# Nanobody recognition of a DUF2750 domain-containing protein from Pseudomonas

A tryptophan on a helix near the end of the target chain is the most distinctive feature of this binding site: a broad aromatic surface, with an acidic residue close by at the chain's end. The target is a DUF2750 domain-containing protein from Pseudomonas, and the binder is a nanobody. All structures here are modelled, and every outcome is a computed shift in binding, not one observed at the bench.

Target sequence: MSRDDRLDYFLHKVSDFEEVWGLHDNGWATSGFADGEAVPFWPEAALAMSCATAEWSGYEARSIPLGDFLVKWLPGMQADRRVCQVFPVPQCQGLVMTADDLARALWQVMD

Starting nanobody sequence: EVQLVESGGGLVQAGGSLRLSCVASGITGDTSPMAWYRQPPGNERDWVATITNRKKLYADSVKGRFTVSRDNAKNTLYLQMNSLEPEDTATYYCWDYKRKIWGQGTLVTVSS

Structure prediction before any mutation:
Amino acid sequence: MSRDDRLDYFLHKVSDFEEVWGLHDNGWATSGFADGEAVPFWPEAALAMSCATAEWSGYEARSIPLGDFLVKWLPGMQADRRVCQVFPVPQCQGLVMTADDLARALWQVMD
Amino acid sequence: EVQLVESGGGLVQAGGSLRLSCVASGITGDTSPMAWYRQPPGNERDWVATITNRKKLYADSVKGRFTVSRDNAKNTLYLQMNSLEPEDTATYYCWDYKRKIWGQGTLVTVSS
């Protein structure tokens, strides 16, 4: 699956099931990215758990309700200039998007 | 200029129902995703429900009790609130996602 195919899958899966998944262990998983941090998000718990290796060993999948994601998470991340890493897999980084761009994509799928 | 005005708030006993309205004036063209938020006394605004063309989304605390709807011909957003609990006491606001504007709010008080 290409990054674009994973983005499309993420947008539709998250829209249909109304939840977004991250990895959590006394804080949400992040990675370094250029001038700041990227926060990874997955469409399903099992897909998030497939990336709970190495530095993220011991993290567990935790859901974020889609409403909270859209109204709290993404605006807060945009203000903090943190970017989203959409649907990473063990051997391939997810698509890096600004929080505003991800929010726009989600609204468009649901509109 | 677009303005949002909420109405329908009031005092209601626990177990009761209320229907809130949010009338948008000055709107032309495209629909927008719309939301209801609430601000309990002394607390921050919490998301309640969102309506888009394809989806209705609800906070867990209101699922099964609240229904969001809208009448695009009247530019009106509704929130039907059933089985009200004292914890639902708050000022309720509507929000327009595309235009990034808030309404003025309507107070709902649920007595035990």

Numbering runs sequentially along each chain, so nanobody positions may differ from standard antibody schemes.

The tryptophan is target Trp107. In the starting model it is contacted by binder Pro33 (CDR1), Thr50 and Thr52 (CDR2) and Tyr97 (CDR3). Next to it, target Met110 and Asp111 meet binder Asn53, Arg54 and Lys55. Binder Leu57 reaches target Glu18 and Leu66, while the framework residues Tyr37 and Trp47 lean on target Val71. The site is thus greasy in the middle, with acidic groups at its edges. Each variant below is compared with the baseline, meaning the best design so far.

## 1. Variant R54E

This swap reverses the charge at position 54 in CDR2. In the baseline, the Arg54 side chain hydrogen-bonds to the backbone of target Val109 and Asp111, and its own backbone pairs with that of Met110. The binder bearing R54E is predicted to stick to the target worse than the baseline, which is retained. The model gives no reliable placement for Glu54. A likely reason is repulsion between its negative charge and target Asp111.

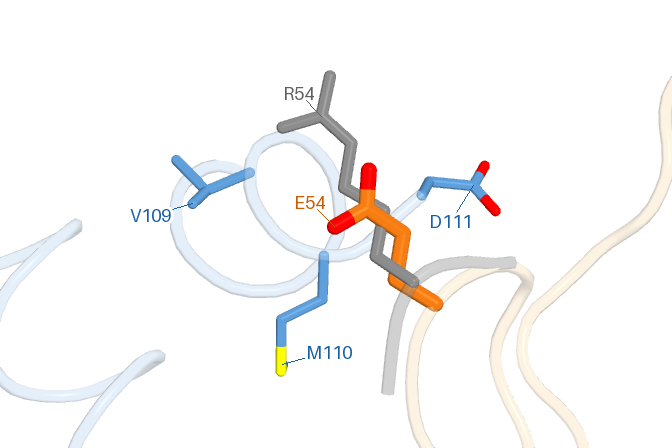
Close-up of R54E, with the old side chain gray, the new one orange and target residues Val109, Met110 and Asp111 blue. Each close-up shows one of several predicted models, with close polar atoms joined by dashes; the discussion ignores those that don't recur across predictions.

## 2. Variant L57N

Leu57, late in CDR2, rests against target Glu18 and Leu66. The swap replaces its hydrocarbon side chain with a polar amide. On this prediction, L57N would make binding much weaker, and the baseline stands. Asn57 has no dependable modelled position. The amide is probably a poor substitute for leucine beside the greasy Leu66.

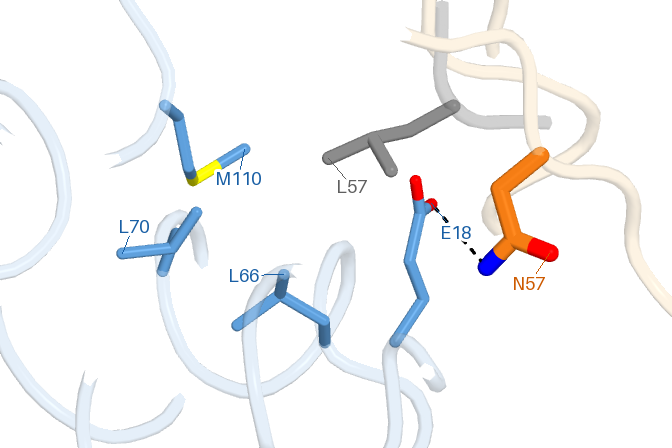
Close-up of L57N with target residues Glu18, Leu66, Leu70 and Met110.

## 3. Variant L57T

The same leucine, with the same contacts to target Glu18 and Leu66, now becomes threonine, which is smaller and carries a hydroxyl. Now, when it comes to L57T, predicted binding to the target gets much worse, so the baseline does not change. The contacts of Thr57 cannot be read with confidence. Its shorter, more polar side chain presumably offers Leu66 less hydrophobic surface.

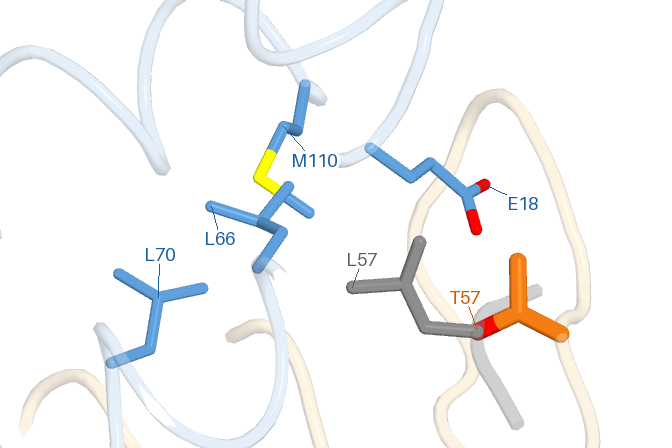
Close-up of L57T with target residues Glu18, Leu66, Leu70 and Met110.

## 4. Variant P33N

Pro33 in CDR1 lies against target Trp107. The swap puts a polar side chain of roughly similar size in its place. Engagement of the target by the P33N variant is predicted to persist essentially unchanged, and the baseline is kept. Asn33 still touches Trp107, which may be why little is lost.

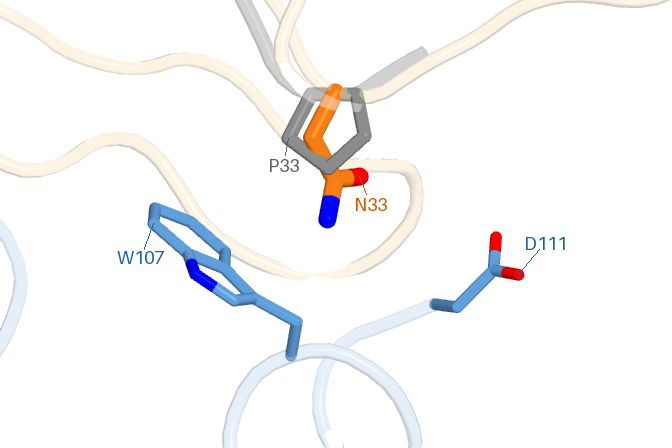
Close-up of P33N with target residues Trp107 and Asp111.

## 5. Variant T50R

Thr50, at the start of CDR2, is a small residue touching target Trp107. The swap brings in a long, positively charged side chain. Following T50R, the target is expected to be bound far worse than by the baseline, which remains in place. No trustworthy contacts emerge for Arg50. Its bulk is the probable problem at a position occupied by a small residue.

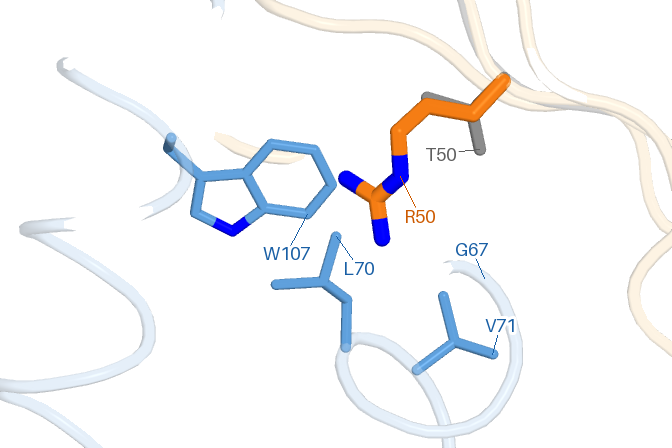
Close-up of T50R, laid onto the earlier design's pose, with target residues Gly67, Leu70, Val71 and Trp107.

## 6. Variant N53Y

Asn53 in CDR2 hydrogen-bonds to target Asp111 and lies against it. The swap exchanges this compact amide for a large aromatic ring. Here N53Y lowers predicted binding, and the baseline carries on. The modelled position of Tyr53 is too uncertain to interpret. The larger side chain may not fit where asparagine did.

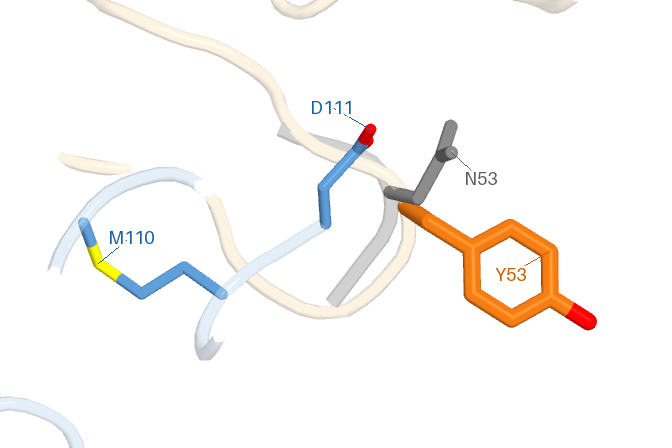
Close-up of N53Y with target residues Met110 and Asp111.

## 7. Variant L57D

Position 57 is changed again, this time from leucine to a negatively charged aspartate. The leucine's partners are still target Glu18 and Leu66. The binder bearing L57D is predicted to stick to the target far worse than the baseline, which is unchanged. Asp57 is not placed convincingly. Its charge is likely unwelcome twice over, beside acidic Glu18 and hydrophobic Leu66.

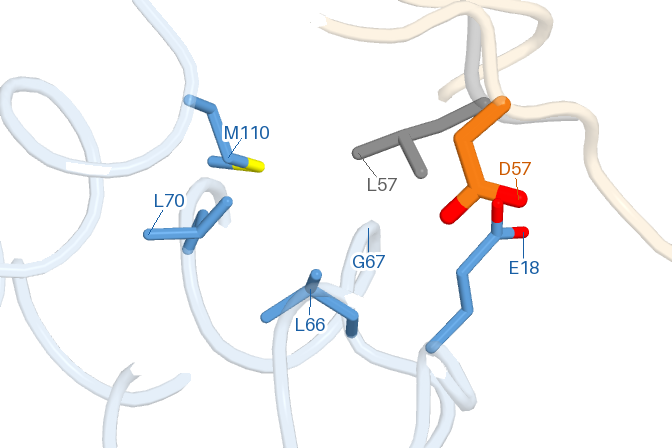
Close-up of L57D, laid onto the earlier design's pose, with target residues Glu18, Leu66, Gly67, Leu70 and Met110.

## 8. Variant T52S

Thr52 in CDR2 touches target Trp107, and its side chain hydrogen-bonds to the backbone of Met110. The swap keeps the hydroxyl but removes a methyl group. On this prediction, T52S would make binding weaker, and the baseline holds. The model does not settle on a pose for Ser52. The missing methyl probably means less nonpolar contact with Trp107.

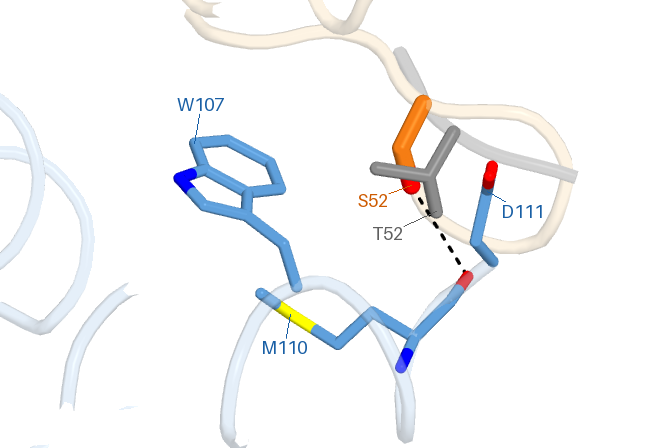
Close-up of T52S with target residues Trp107, Met110 and Asp111.

## 9. Variant P33A

Pro33, the CDR1 neighbor of target Trp107, is cut back to alanine. Now, when it comes to P33A, predicted binding to the target gets worse, and the baseline stays. Ala33 makes no contact that can be assigned with confidence. Its methyl group presumably covers less of the tryptophan than proline does.

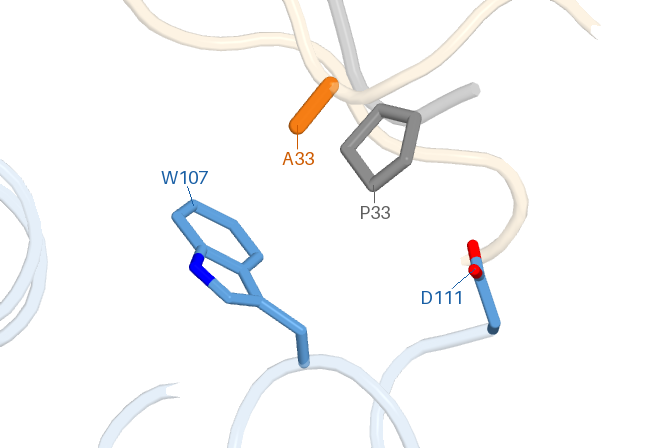
Close-up of P33A with target residues Trp107 and Asp111.

## 10. Variant K55Y

Lys55 in CDR2 forms a salt bridge with target Glu18, touches Met110, and hydrogen-bonds through its side chain to the backbone of Ser15. The swap replaces it with an uncharged aromatic residue. Engagement of the target by the K55Y variant is predicted to wane severely, leaving the baseline as it was. Tyr55 has no well-defined modelled contacts. Loss of the positive charge facing Glu18 is a plausible cause.

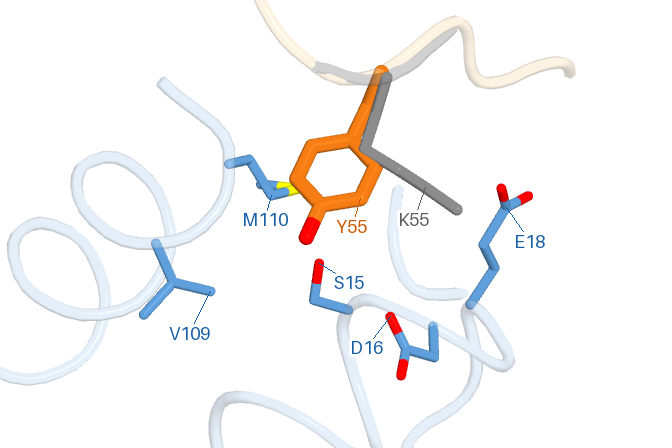
Close-up of K55Y, laid onto the earlier design's pose, with target residues Ser15, Asp16, Glu18, Val109 and Met110.

## 11. Variant L57Q

Leu57, still in contact with target Glu18 and Leu66, is exchanged for glutamine, which is longer than asparagine but also ends in an amide. Following L57Q, the target is expected to be bound far worse than by the baseline, which is kept. The pose of Gln57 is unresolved. Polarity again seems the likely fault, since the extra length brings no rescue.

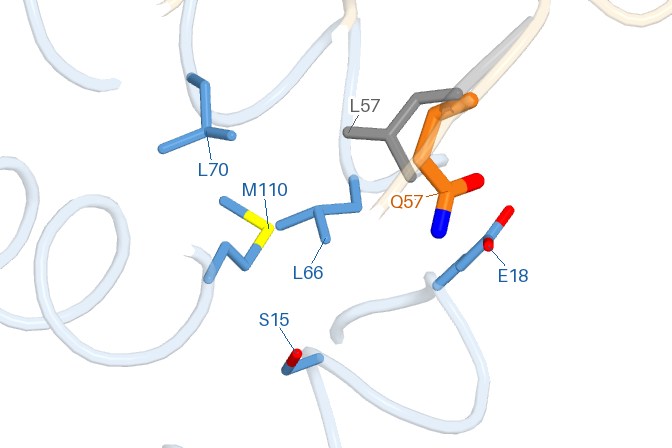
Close-up of L57Q, laid onto the earlier design's pose, with target residues Ser15, Glu18, Leu66, Leu70 and Met110.

## 12. Variant K55F

Lys55, with its contacts to target Ser15, Glu18 and Met110, now becomes phenylalanine, an aromatic residue without a hydroxyl. Here K55F sharply lowers predicted binding, and the baseline persists. Phe55 cannot be positioned with certainty. Like tyrosine, it cannot supply the positive charge that pairs with Glu18, which probably matters.

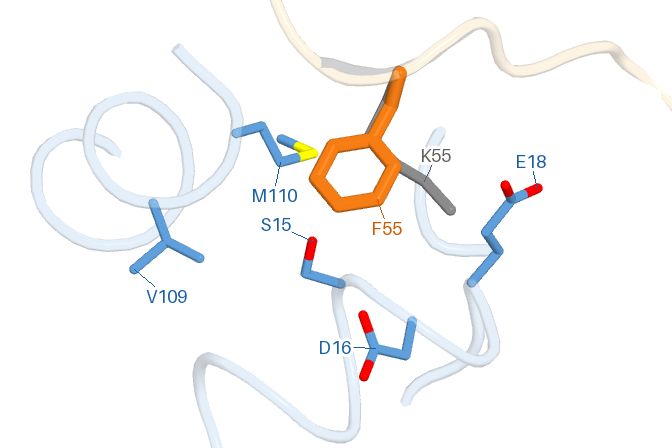
Close-up of K55F, laid onto the earlier design's pose, with target residues Ser15, Asp16, Glu18, Val109 and Met110.

## 13. Variant Y97S

Tyr97 in CDR3 lies against target Trp107. The swap replaces its large aromatic ring with a small hydroxyl-bearing side chain. The binder bearing Y97S is predicted to stick to the target far better than the baseline, and it becomes the new baseline.

The whole pose shifts. The Ser97 side chain hydrogen-bonds to the backbone of target Val71, Tyr37 gains a hydrogen bond to Asp68, and the Thr50 side chain bonds to the backbone of Gly67. Thr50 gives up Trp107, and Thr52 its bond to Met110. The smaller residue may simply allow this closer fit to the helix bearing Gly67, Asp68 and Val71.

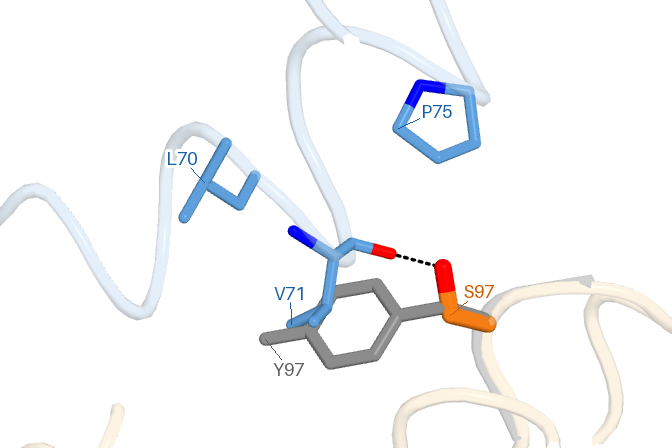
Close-up of Y97S, with the old binder laid onto the new pose and target residues Leu70, Val71 and Pro75.

## 14. Variant R54N

In the shifted pose, Arg54 forms a salt bridge with target Asp111. The swap gives up that charge for a short, neutral amide. On this prediction, R54N would make binding stronger, and the variant is carried forward. Asn54 keeps no lasting contact with the target, so the contacts do not explain the gain.

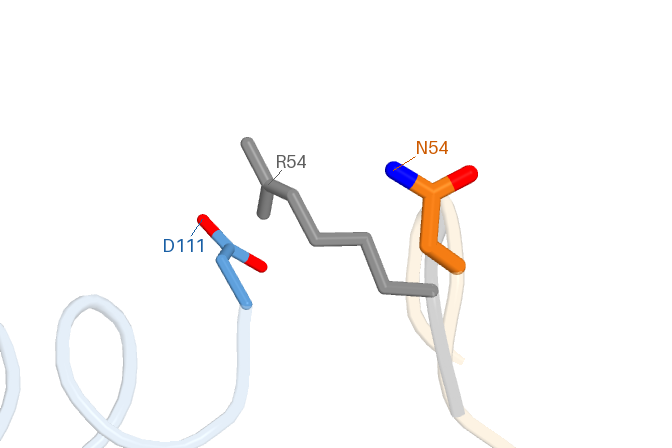
Close-up of R54N with target residue Asp111.

## 15. Variant A35M

Ala35 in CDR1 only grazes target Val71. The swap installs a much longer, hydrophobic side chain. Now, when it comes to A35M, predicted binding to the target gets much worse, and the baseline is retained. Met35 lacks a believable placement. There is probably too little room here for the added bulk.

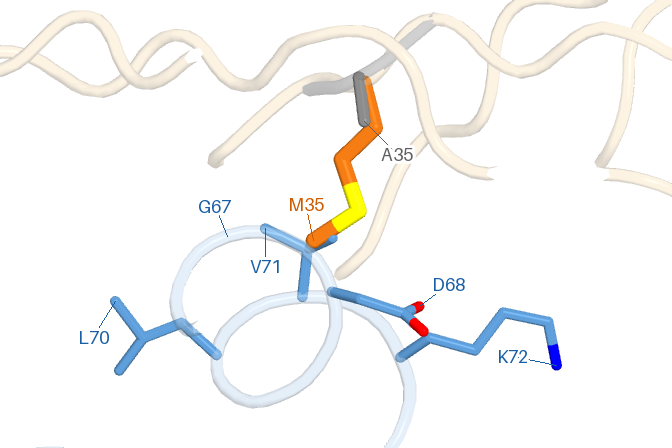
Close-up of A35M, laid onto the earlier design's pose, with target residues Gly67, Asp68, Leu70, Val71 and Lys72.

## 16. Variant T52L

Thr52 still touches target Trp107 but no longer bonds to Met110. The swap turns it into a larger, fully hydrophobic residue. Engagement of the target by the T52L variant is predicted to intensify, making it the new baseline. Leu52 keeps the contact with Trp107, and the Lys55 side chain gains a hydrogen bond to the backbone of Met110. More nonpolar surface against the tryptophan is a reasonable explanation.

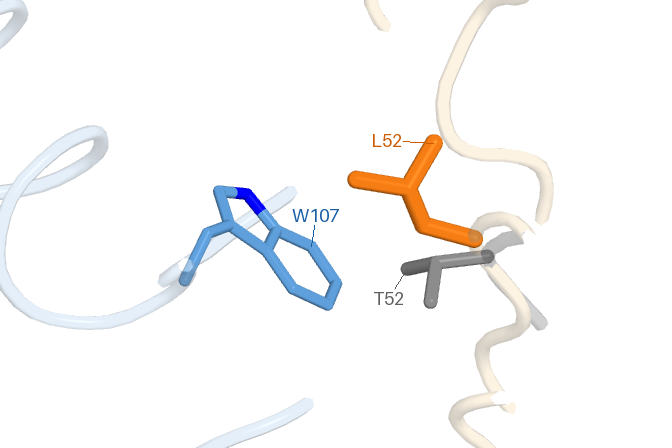
Close-up of T52L with target residue Trp107.

## 17. Variant K55F

This swap is repeated on the improved baseline, where Lys55 contacts target Met110 and hydrogen-bonds to its backbone instead of pairing with Glu18. Following K55F, the target is expected to be bound far worse than by the baseline, which stands. Phe55 again has no clear pose. Its side chain cannot form hydrogen bonds, so the link to Met110 is probably lost.

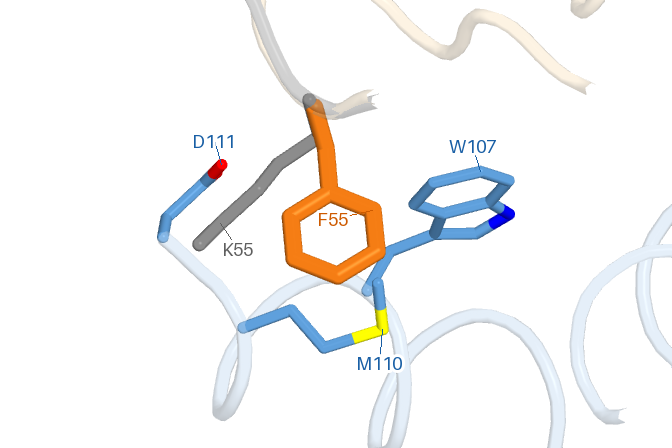
Close-up of K55F, laid onto the earlier design's pose, with target residues Trp107, Met110 and Asp111.

## 18. Variant L57W

Leu57 now touches target Gly67 as well as Glu18 and Leu66. The swap introduces the largest aromatic side chain. Here L57W lowers predicted binding, and the baseline is unchanged. Trp57 keeps those contacts and adds Leu70 and Met110, but Pro33 loses Trp107 and Tyr37 loses Val71. Its size may disturb the neighboring contacts.

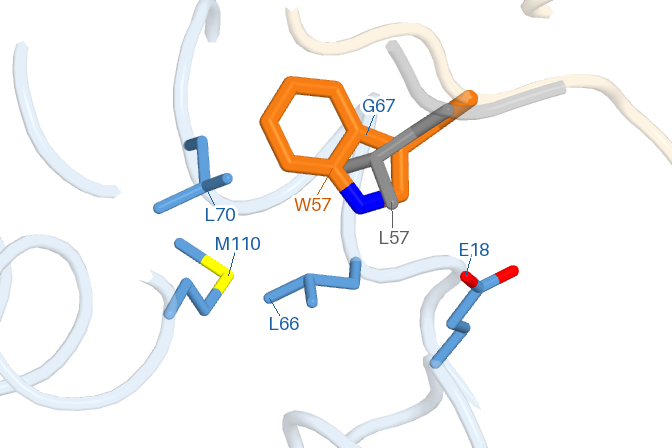
Close-up of L57W with target residues Glu18, Leu66, Gly67, Leu70 and Met110.

## 19. Variant L57Y

The same leucine, with the same three partners, becomes tyrosine. The binder bearing L57Y is predicted to stick to the target worse than the baseline, which is kept. Tyr57 holds the old contacts and adds Met110, while Leu52 gains Leu70. Against that, Tyr37 loses Val71, and Lys63 loses its salt bridge with Glu18. Those losses, perhaps caused by the bulkier ring, may outweigh the gains.

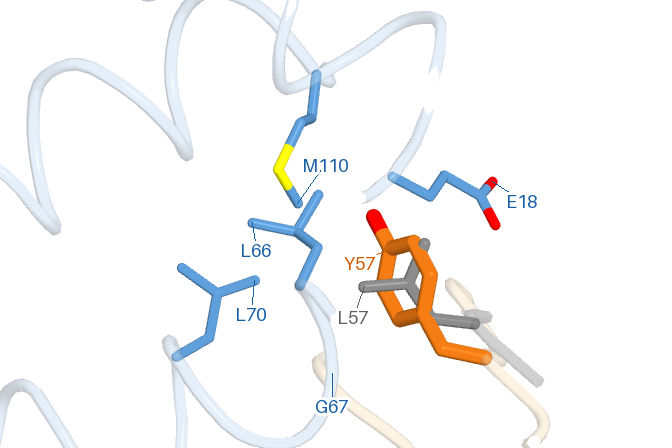
Close-up of L57Y with target residues Glu18, Leu66, Gly67, Leu70 and Met110.

## Final design

The best design combines Y97S, R54N and T52L, and its predicted binding is far better than that of the starting nanobody.

Final nanobody sequence: EVQLVESGGGLVQAGGSLRLSCVASGITGDTSPMAWYRQPPGNERDWVATILNNKKLYADSVKGRFTVSRDNAKNTLYLQMNSLEPEDTATYYCWDSKRKIWGQGTLVTVSS

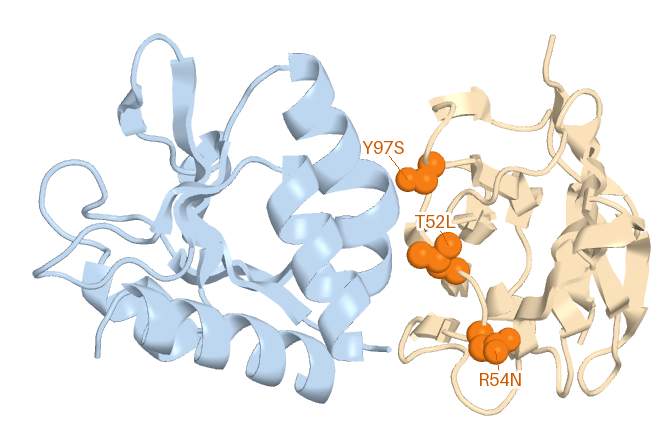
The whole final complex, with the target pale blue, the binder pale orange and the side chains that differ from the start shown as orange spheres.

## What this target wants from a binder

The predictions favor a binder that covers target Trp107 with modest nonpolar side chains and fits closely along the helix from Leu66 to Lys72. At position 52, leucine does better than threonine, and serine does worse, although the two swaps were tried in different poses. At position 33, proline and asparagine perform alike, while alanine falls short.

Position 57 calls for leucine. Small or polar replacements are predicted to cost a great deal, and large aromatics also lose ground despite adding contacts. Position 55 calls for lysine, since aromatic replacements fail badly in both poses. Positions 35 and 50 favor small residues, judging from one bulky swap at each, and position 53 favors asparagine over tyrosine.

Serine at position 97 accompanies the largest gain, with a hydrogen bond to the backbone of Val71. Because the whole pose moves, that gain cannot be assigned to this one bond. In the final model, Tyr37 bonds to Asp68, and Trp95 and Trp102 add aromatic contacts around Val71 and Lys72.

Charge needs care. Glutamate at position 54 is disfavored near Asp111, yet neutral asparagine later improves on arginine, so a salt bridge there is not essential. The main things to avoid are acidic groups beside Glu18 or Asp111, polar replacements for Leu57, and bulk where the binder sits close to the helix.